User: The target is spermidine N(1)-acetyltransferase from Candidatus Accumulibacter.

Target sequence: MVTRILFNYPDYSLTALDEQDKDLILRWRNSESIRHYMYDTRTITPEEHDKWFHRESRNEKSRHFMFREKGRPVGFVSFTDINDRDRRCAWAFNLSDEREGLQKGLGAVMEYFALEYVFEQMAIEKLCCEVLDFNTAVVRLHQRFGFNKEGFLQKHIHRDDGVFGVVVMALFREDWMKIKGEIAKTLFSAS

Starting binder: MSEEDLLEFYRLVDEYLFFSARDPYGSESSSSNPSYKPPDMDEPIEVNGKKFESVEDFFDYVDQ

Co-folded model of the target and the binder:
């Protein structure tokens, strides 16, 4: 019999940012494995990050969270461009740069909790994201969670290492509500 | 495709990192490590006793 590693739903939470989180978020953003998936691969200075962190604590058009496993910070989730009239926002995320000892598959769990929050706790009907064209794993993960491609921005991002397209994706609340049970069964139950 | 295969897909995806492409700090070009290379998706793998010629082939299998 194969013993499956299942995620225990109560172990996970999204918590609002606290001053204690500030330096950790910067460290993650500046790590080699994370910054190369950004539109701009530059290292962010502590001064720029401090301004951003404190500005965002007052920003009504965004919400930022730590994703936690048994209270331990293991990822970061950001909802931005919150538009109450159109009931739309965008999102971004990353896992911790220190994954040794963490259970693999946390990206899927984090996405589940982020989608649960945005569609069931916020008044959002459409969640948007943009993915650099070489990040096909994230495109596939999003598609597994019900995102559909809405467009492709050719030659959109110019970096020192090349010119890249951007996959434009979106997920609707009604589609999430149809598929969430199946995803939860896979992630959080034995069958 | 089994639930164990789908769980392995979720496990492997963590190694390819998760972001939206946007960066809230504003854009400004800077020196970076241009030699950074994502994990090789062309590398053969074995998942739950099944052999795949590449990670991408395994992902295609899961999407069916």
């Amino acid at each position: 019999m194969v013993t499956r590693i299942l995620f225990n739903y109560p172990d996970y939470s999204l918590t609002a940012l606290d001053e204690q989180d500030k330096d950790l978020i910067l460290r993650w953003r500046n790590s080699e494995s994370i910054r190369h998936y950004m539109y701009d691969t530059r290292t962010i200075t502590p001064e720029e990050h401090d301004k951003w962190f404190h500005r965002e604590s007052r920003n009504e058009k965004s919400r930022h969270f730590m994703f936690r496993e048994k209270g331990r910070p293991v990822g970061f989730v950001s909802f931005t461009d919150i538009n109450d009239r159109d009931r739309r926002c965008a999102w971004a995320f990353n896992l911790s740069d220190e994954r040794e000892g963490l259970q693999k598959g946390l990206g899927a769990v984090m996405e589940y909790f982020a989608l649960e929050y945005v569609f069931e706790q916020m008044a959002i009907e459409k969640l948007c994201c943009e993915v650099l064209d070489f990040n096909t794993a994230v495109v596939r993960l999003h598609q597994r969670f019900g995102f559909n491609k809405e467009g492709f921005l050719q030659k959109h991002i110019h970096r020192d290492d090349g010119v890249f397209g951007v996959v434009v994706m979106a997920l609707f609340r009604e589609d999430w509500m149809k598929i969430k049970g199946e995803i939860a069964k896979t992630l959080f139950s034995a069958s | 495709m089994s639930e164990e295969d789908l769980l392995e897909f979720y496990r492997l995806v963590d190694e390819y990192l998760f972001f939206s492409a946007r960066d809230p700090y504003g854009s400004e070009s800077s020196s970076s490590n241009p030699s950074y290379k994502p994990p090789d998706m062309d590398e053969p793998i074995e998942v739950n006793g099944k052999k795949f010629e590449s990670v991408e082939d395994f992902f295609d299998y899961v999407d069916q």

All structures and binding effects here are predictions, so experiments might show something different.

What happens in the first trial, with binder loop mutations A21->G and E28->G?

Expert: The pair is predicted to improve binding and is carried forward. The starting binder has no reliable placement, whereas now the backbones of G21 and G28 hydrogen-bond to target E130 and D40, respectively. Glycine's flexibility may let the loop settle there.

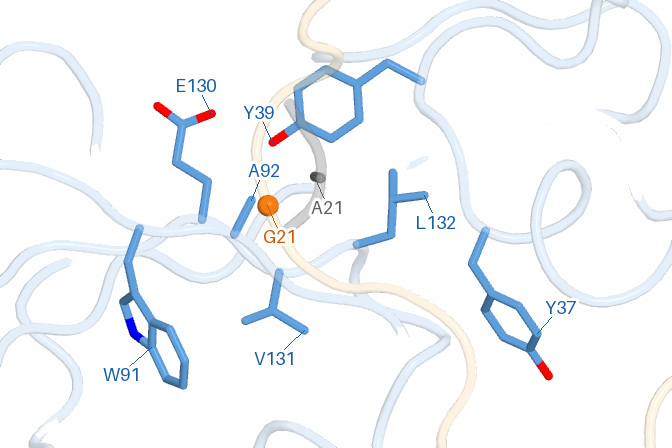
A21->G near target Y39, W91 and E130, with the old side chain gray, the new orange and target residues blue. Each close-up shows one of several predicted models, with close polar atoms joined by dashes; the discussion ignores those that don't recur across predictions.

User: What about adding R11->Y in the first helix and S32->T in the loop?

Expert: Predicted binding is essentially unchanged, so neither is kept. Y11 still touches target K104 and also reaches I5 and F7, while T32 preserves serine's hydrogen bonds to target T41 and D160. The added contacts bring no evident benefit.

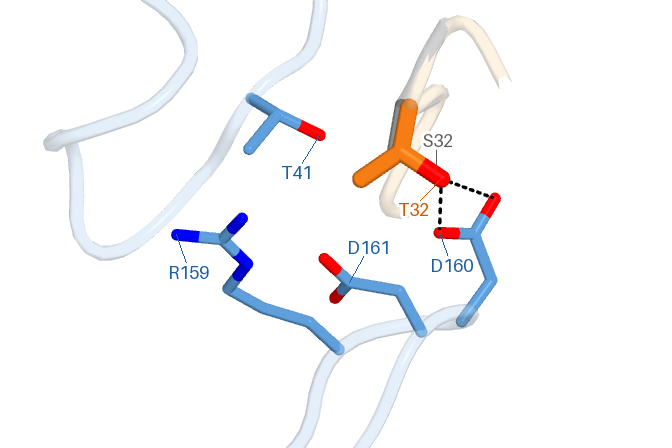
S32->T beside target T41, D160 and D161.

User: And E15->D in the first helix, with S32->G, N33->K and P34->V in the loop?

Expert: Together they are expected to help, and all are kept. Unlike proline, V34 nestles against target E32, R35, H36 and T41. D15 retains the salt bridge to target K104, G32 lets go of target D160, and K33 trades target E32 for a backbone hydrogen bond to R35. No mutation earns the credit alone.

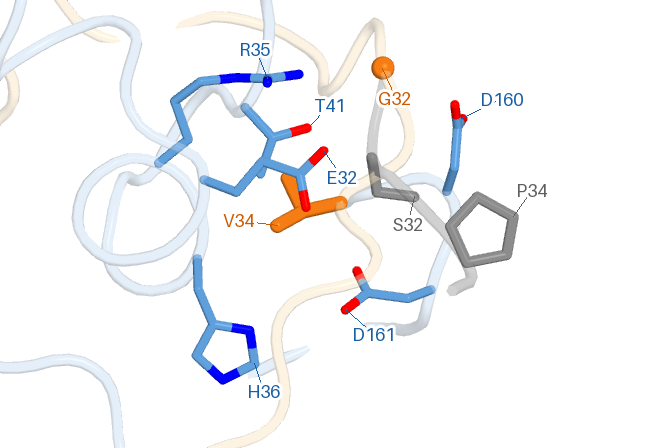
S32->G and P34->V among target E32, R35, H36, T41 and D160.

User: How do L17->F and F18->S fare in the loop?

Expert: They are predicted to improve binding and join the best design so far. F17 keeps leucine's hydrophobic partners, target F93, L95 and V138, and adds L141. S18 stays against target S33, I34 and Y37, but hydrogen-bonds to R99, which phenylalanine merely touched. A small polar residue may suit that partly polar spot.

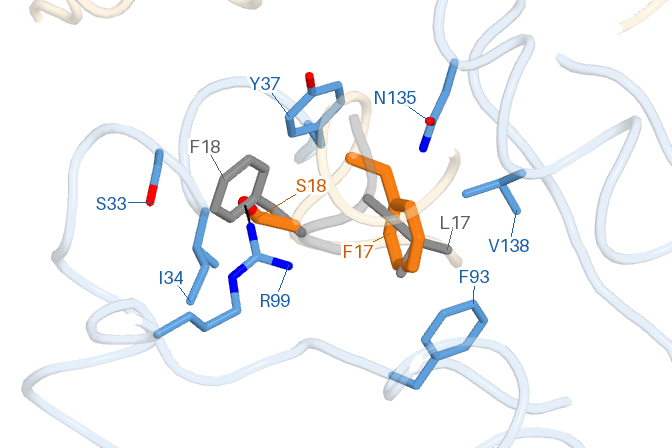
L17->F and F18->S with target Y37, F93, R99 and V138.

User: What does V34->K do in the loop?

Expert: It is expected to hurt, so valine stays. Lysine gains a salt bridge to target D160 but abandons E32, R35, H36 and T41. Valine's compact fit seems worth more than the charge pair.

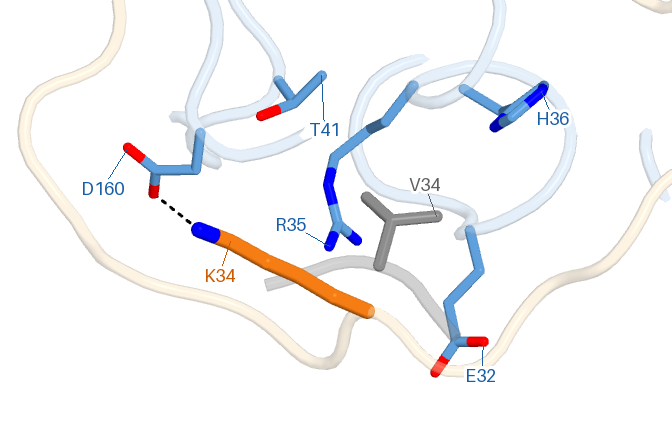
V34->K near target E32, R35, H36 and D160.

User: What about L7->R, V13->L and D14->V in the first helix, plus loop mutation Y25->Q?

Expert: This set is predicted to impair binding severely and is dropped. The binder no longer has a reliable placement. Previously, L7 touched target L6, V13 met target A137 and L141, and D14 hydrogen-bonded to the target backbone from G105 to G107. Y25 lay against target I25, W52 and F76. Valine cannot replace aspartate's side-chain bonds, and glutamine lacks tyrosine's ring, but the blame cannot be assigned.

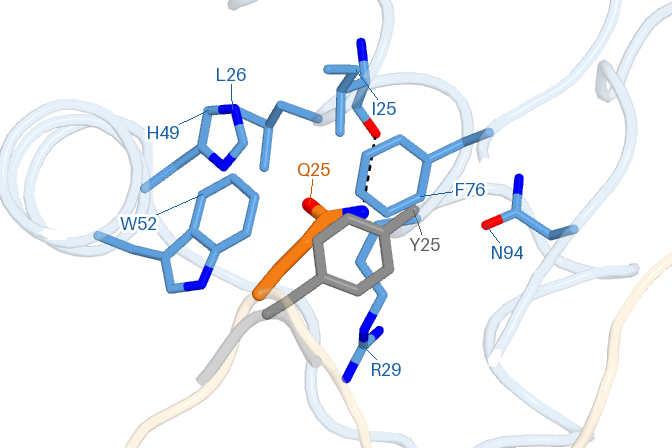
Y25->Q among target I25, W52, F76 and N94.

User: And E3->L in the first helix, with S18->I, F19->I and V34->S in the loop?

Expert: These are expected to hurt greatly, and none is kept. L3 rests on target T186, but I18 loses the hydrogen bond to target R99, I19 loses target I34 and F93, and S34 only grazes valine's site. A looser loop fit probably outweighs the helix's gain.

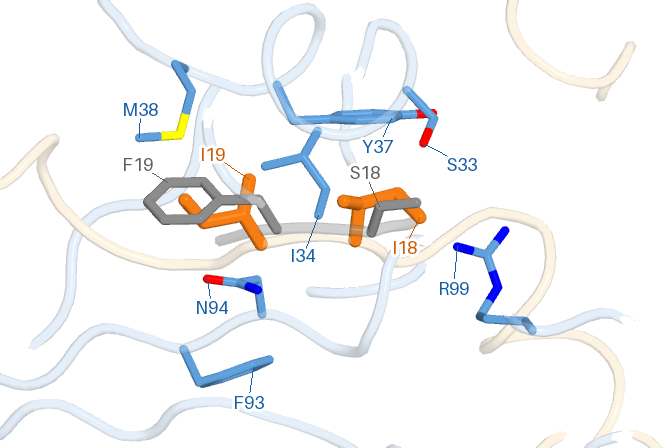
S18->I and F19->I near target I34, Y37, F93 and R99.

User: What follows from Y10->R and E56->K, one in each helix?

Expert: The combination is predicted to impair binding and is set aside. R10 hydrogen-bonds to target T186 but loses tyrosine's hydrophobic contacts with L141 and F145. Where E56 brushed target R140, K56 brings a like charge close. Either could be costly.

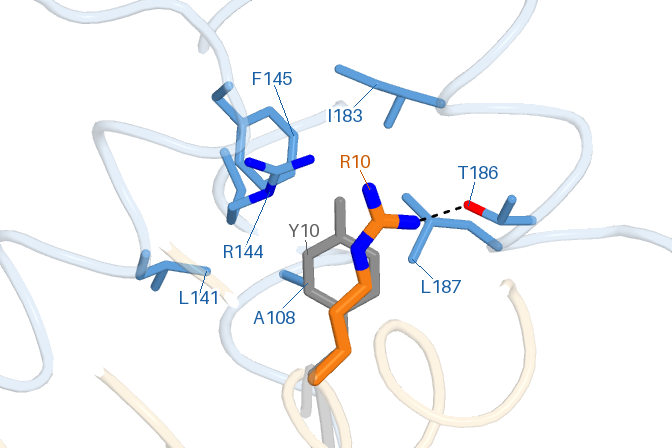
Y10->R beside target A108, L141, F145 and T186.

User: How about D23->S alone, in the loop?

Expert: It is expected to help and is carried forward. Serine gives up a salt bridge to target R29, which now hydrogen-bonds to the backbone of binder G26. The loop may sit more comfortably, though other contacts also vanish, leaving the gain only partly explained.

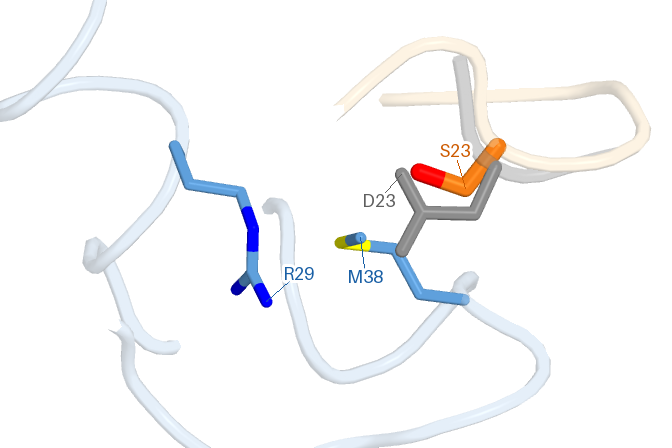
D23->S beside target R29 and M38.

User: What if V34->P restores the loop's original proline?

Expert: That is predicted to impair binding, so V34 remains. Proline makes no lasting contact, and binder S31 and G32 lose backbone hydrogen bonds to target T43 and T41. Its rigid ring may distort the neighboring stretch.

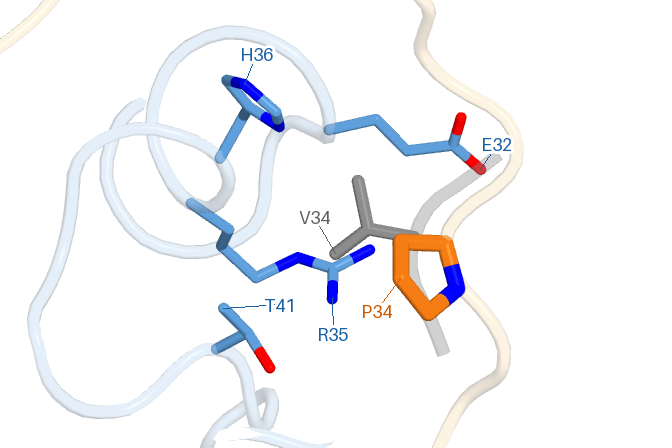
V34->P near target E32, R35, H36 and T41.

User: And S35->H, next along the loop?

Expert: It is expected to make little difference, and serine stays. Histidine loses the side-chain hydrogen bond to target E32 but keeps the backbone one, suggesting that serine's hydroxyl is dispensable.

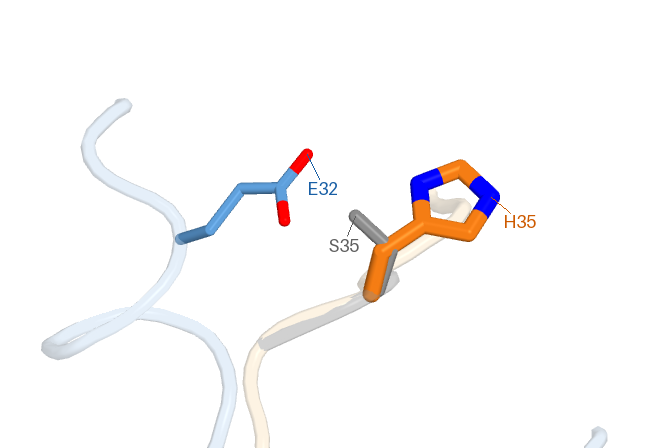
S35->H beside target E32.

User: What about Y10->I in the first helix and D60->P in the second?

Expert: They are predicted to impair binding sharply and are discarded. I10 keeps target A108 and L187 but misses L141 and F145. P60 forfeits the salt bridge to target R140 and may also disrupt its own helix.

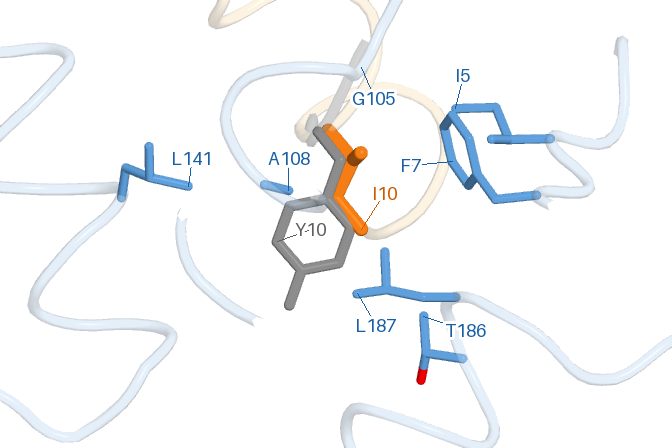
Y10->I among target A108, L141 and L187.

User: How does a loop trial of S18->F, G21->A, S31->R and V34->P turn out?

Expert: It is expected to hurt badly, so the best design so far stands. F18 loses hydrogen bonds to target L95 and R99, A21 touches target E130 without the backbone bond, R31 releases target T43, and P34 makes only glancing contact. The loop's backbone pairing appears to unravel.

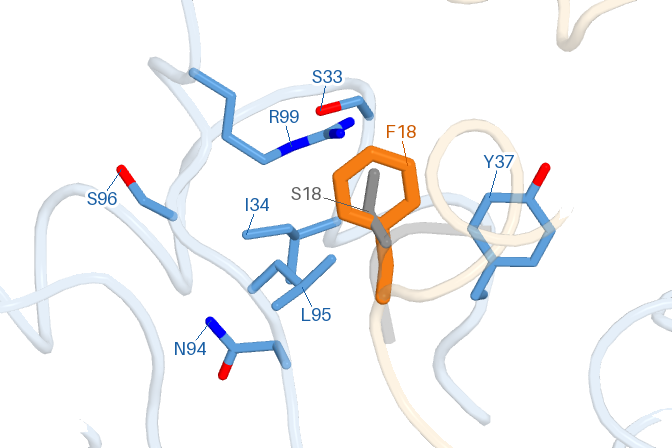
S18->F near target Y37, L95 and R99.

User: And G21->R with G28->Y, also in the loop?

Expert: Replacing these glycines is predicted to impair binding greatly, so both stay. R21 exchanges the backbone hydrogen bond with target E130 for a salt bridge, while Y28 loses the backbone bond to target R42. Larger residues may prevent the turns these bonds require.

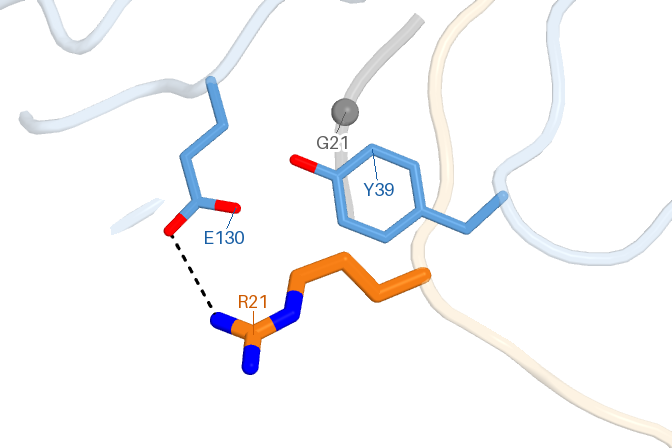
G21->R near target Y39 and E130, with the old binder laid onto the new pose.

User: What does the loop mutation F19->I do alone?

Expert: It is expected to hurt severely and is rejected. Phenylalanine spans target I34, Y37, M38, F93 and N94, whereas isoleucine reaches only A92 and F93. Binder S18 also loses its hydrogen bond to target R99. The broad ring probably anchors this stretch in a way that a shorter, branched side chain cannot.

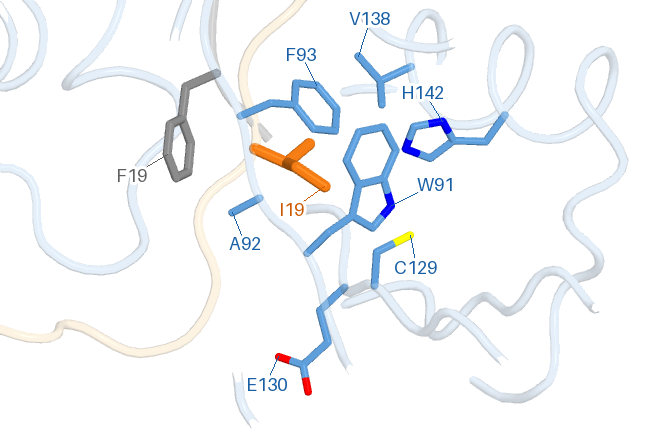
F19->I beside target W91, A92 and F93.

User: Which design is best overall, and what does this target want?

Expert: The best carries E15->D, L17->F, F18->S, A21->G, D23->S, E28->G, S32->G, N33->K and P34->V, and is predicted to bind far better than the start.

Final binder: MSEEDLLEFYRLVDDYFSFSGRSPYGSGSSSGKVSYKPPDMDEPIEVNGKKFESVEDFFDYVDQ

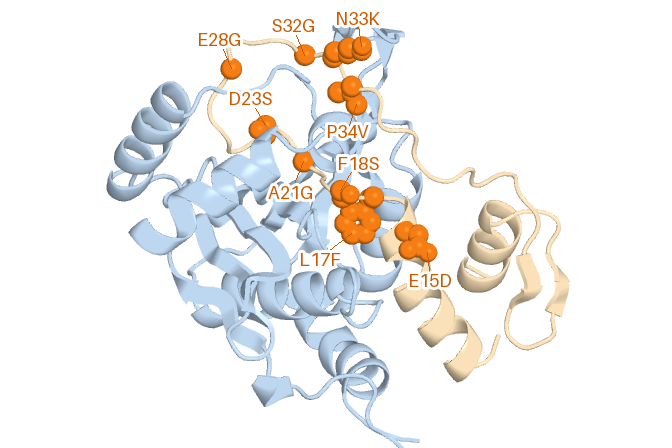
The final complex, with the target pale blue, the binder pale orange and side chains that differ from the start as orange spheres.

The predictions favor aromatic anchors on the binder, most clearly F19 against target I34, Y37 and F93. Combined mutations also suggest keeping Y10 by target L141 and F145, F17 by target L95 and V138, and Y25 by target W52 and F76. Acidic residues appear to suit binder position 14, facing the target backbone around G105, and positions 56 and 60, facing target R140.

In the binder's loop, the predictions favor valine at 34, serine at 23 and, less certainly, serine at 18 and glycines at 21 and 28. They argue against removing the aromatic anchors, placing lysine or proline at 34, or adding bulk where the loop hydrogen-bonds through its glycines, even in exchange for a salt bridge.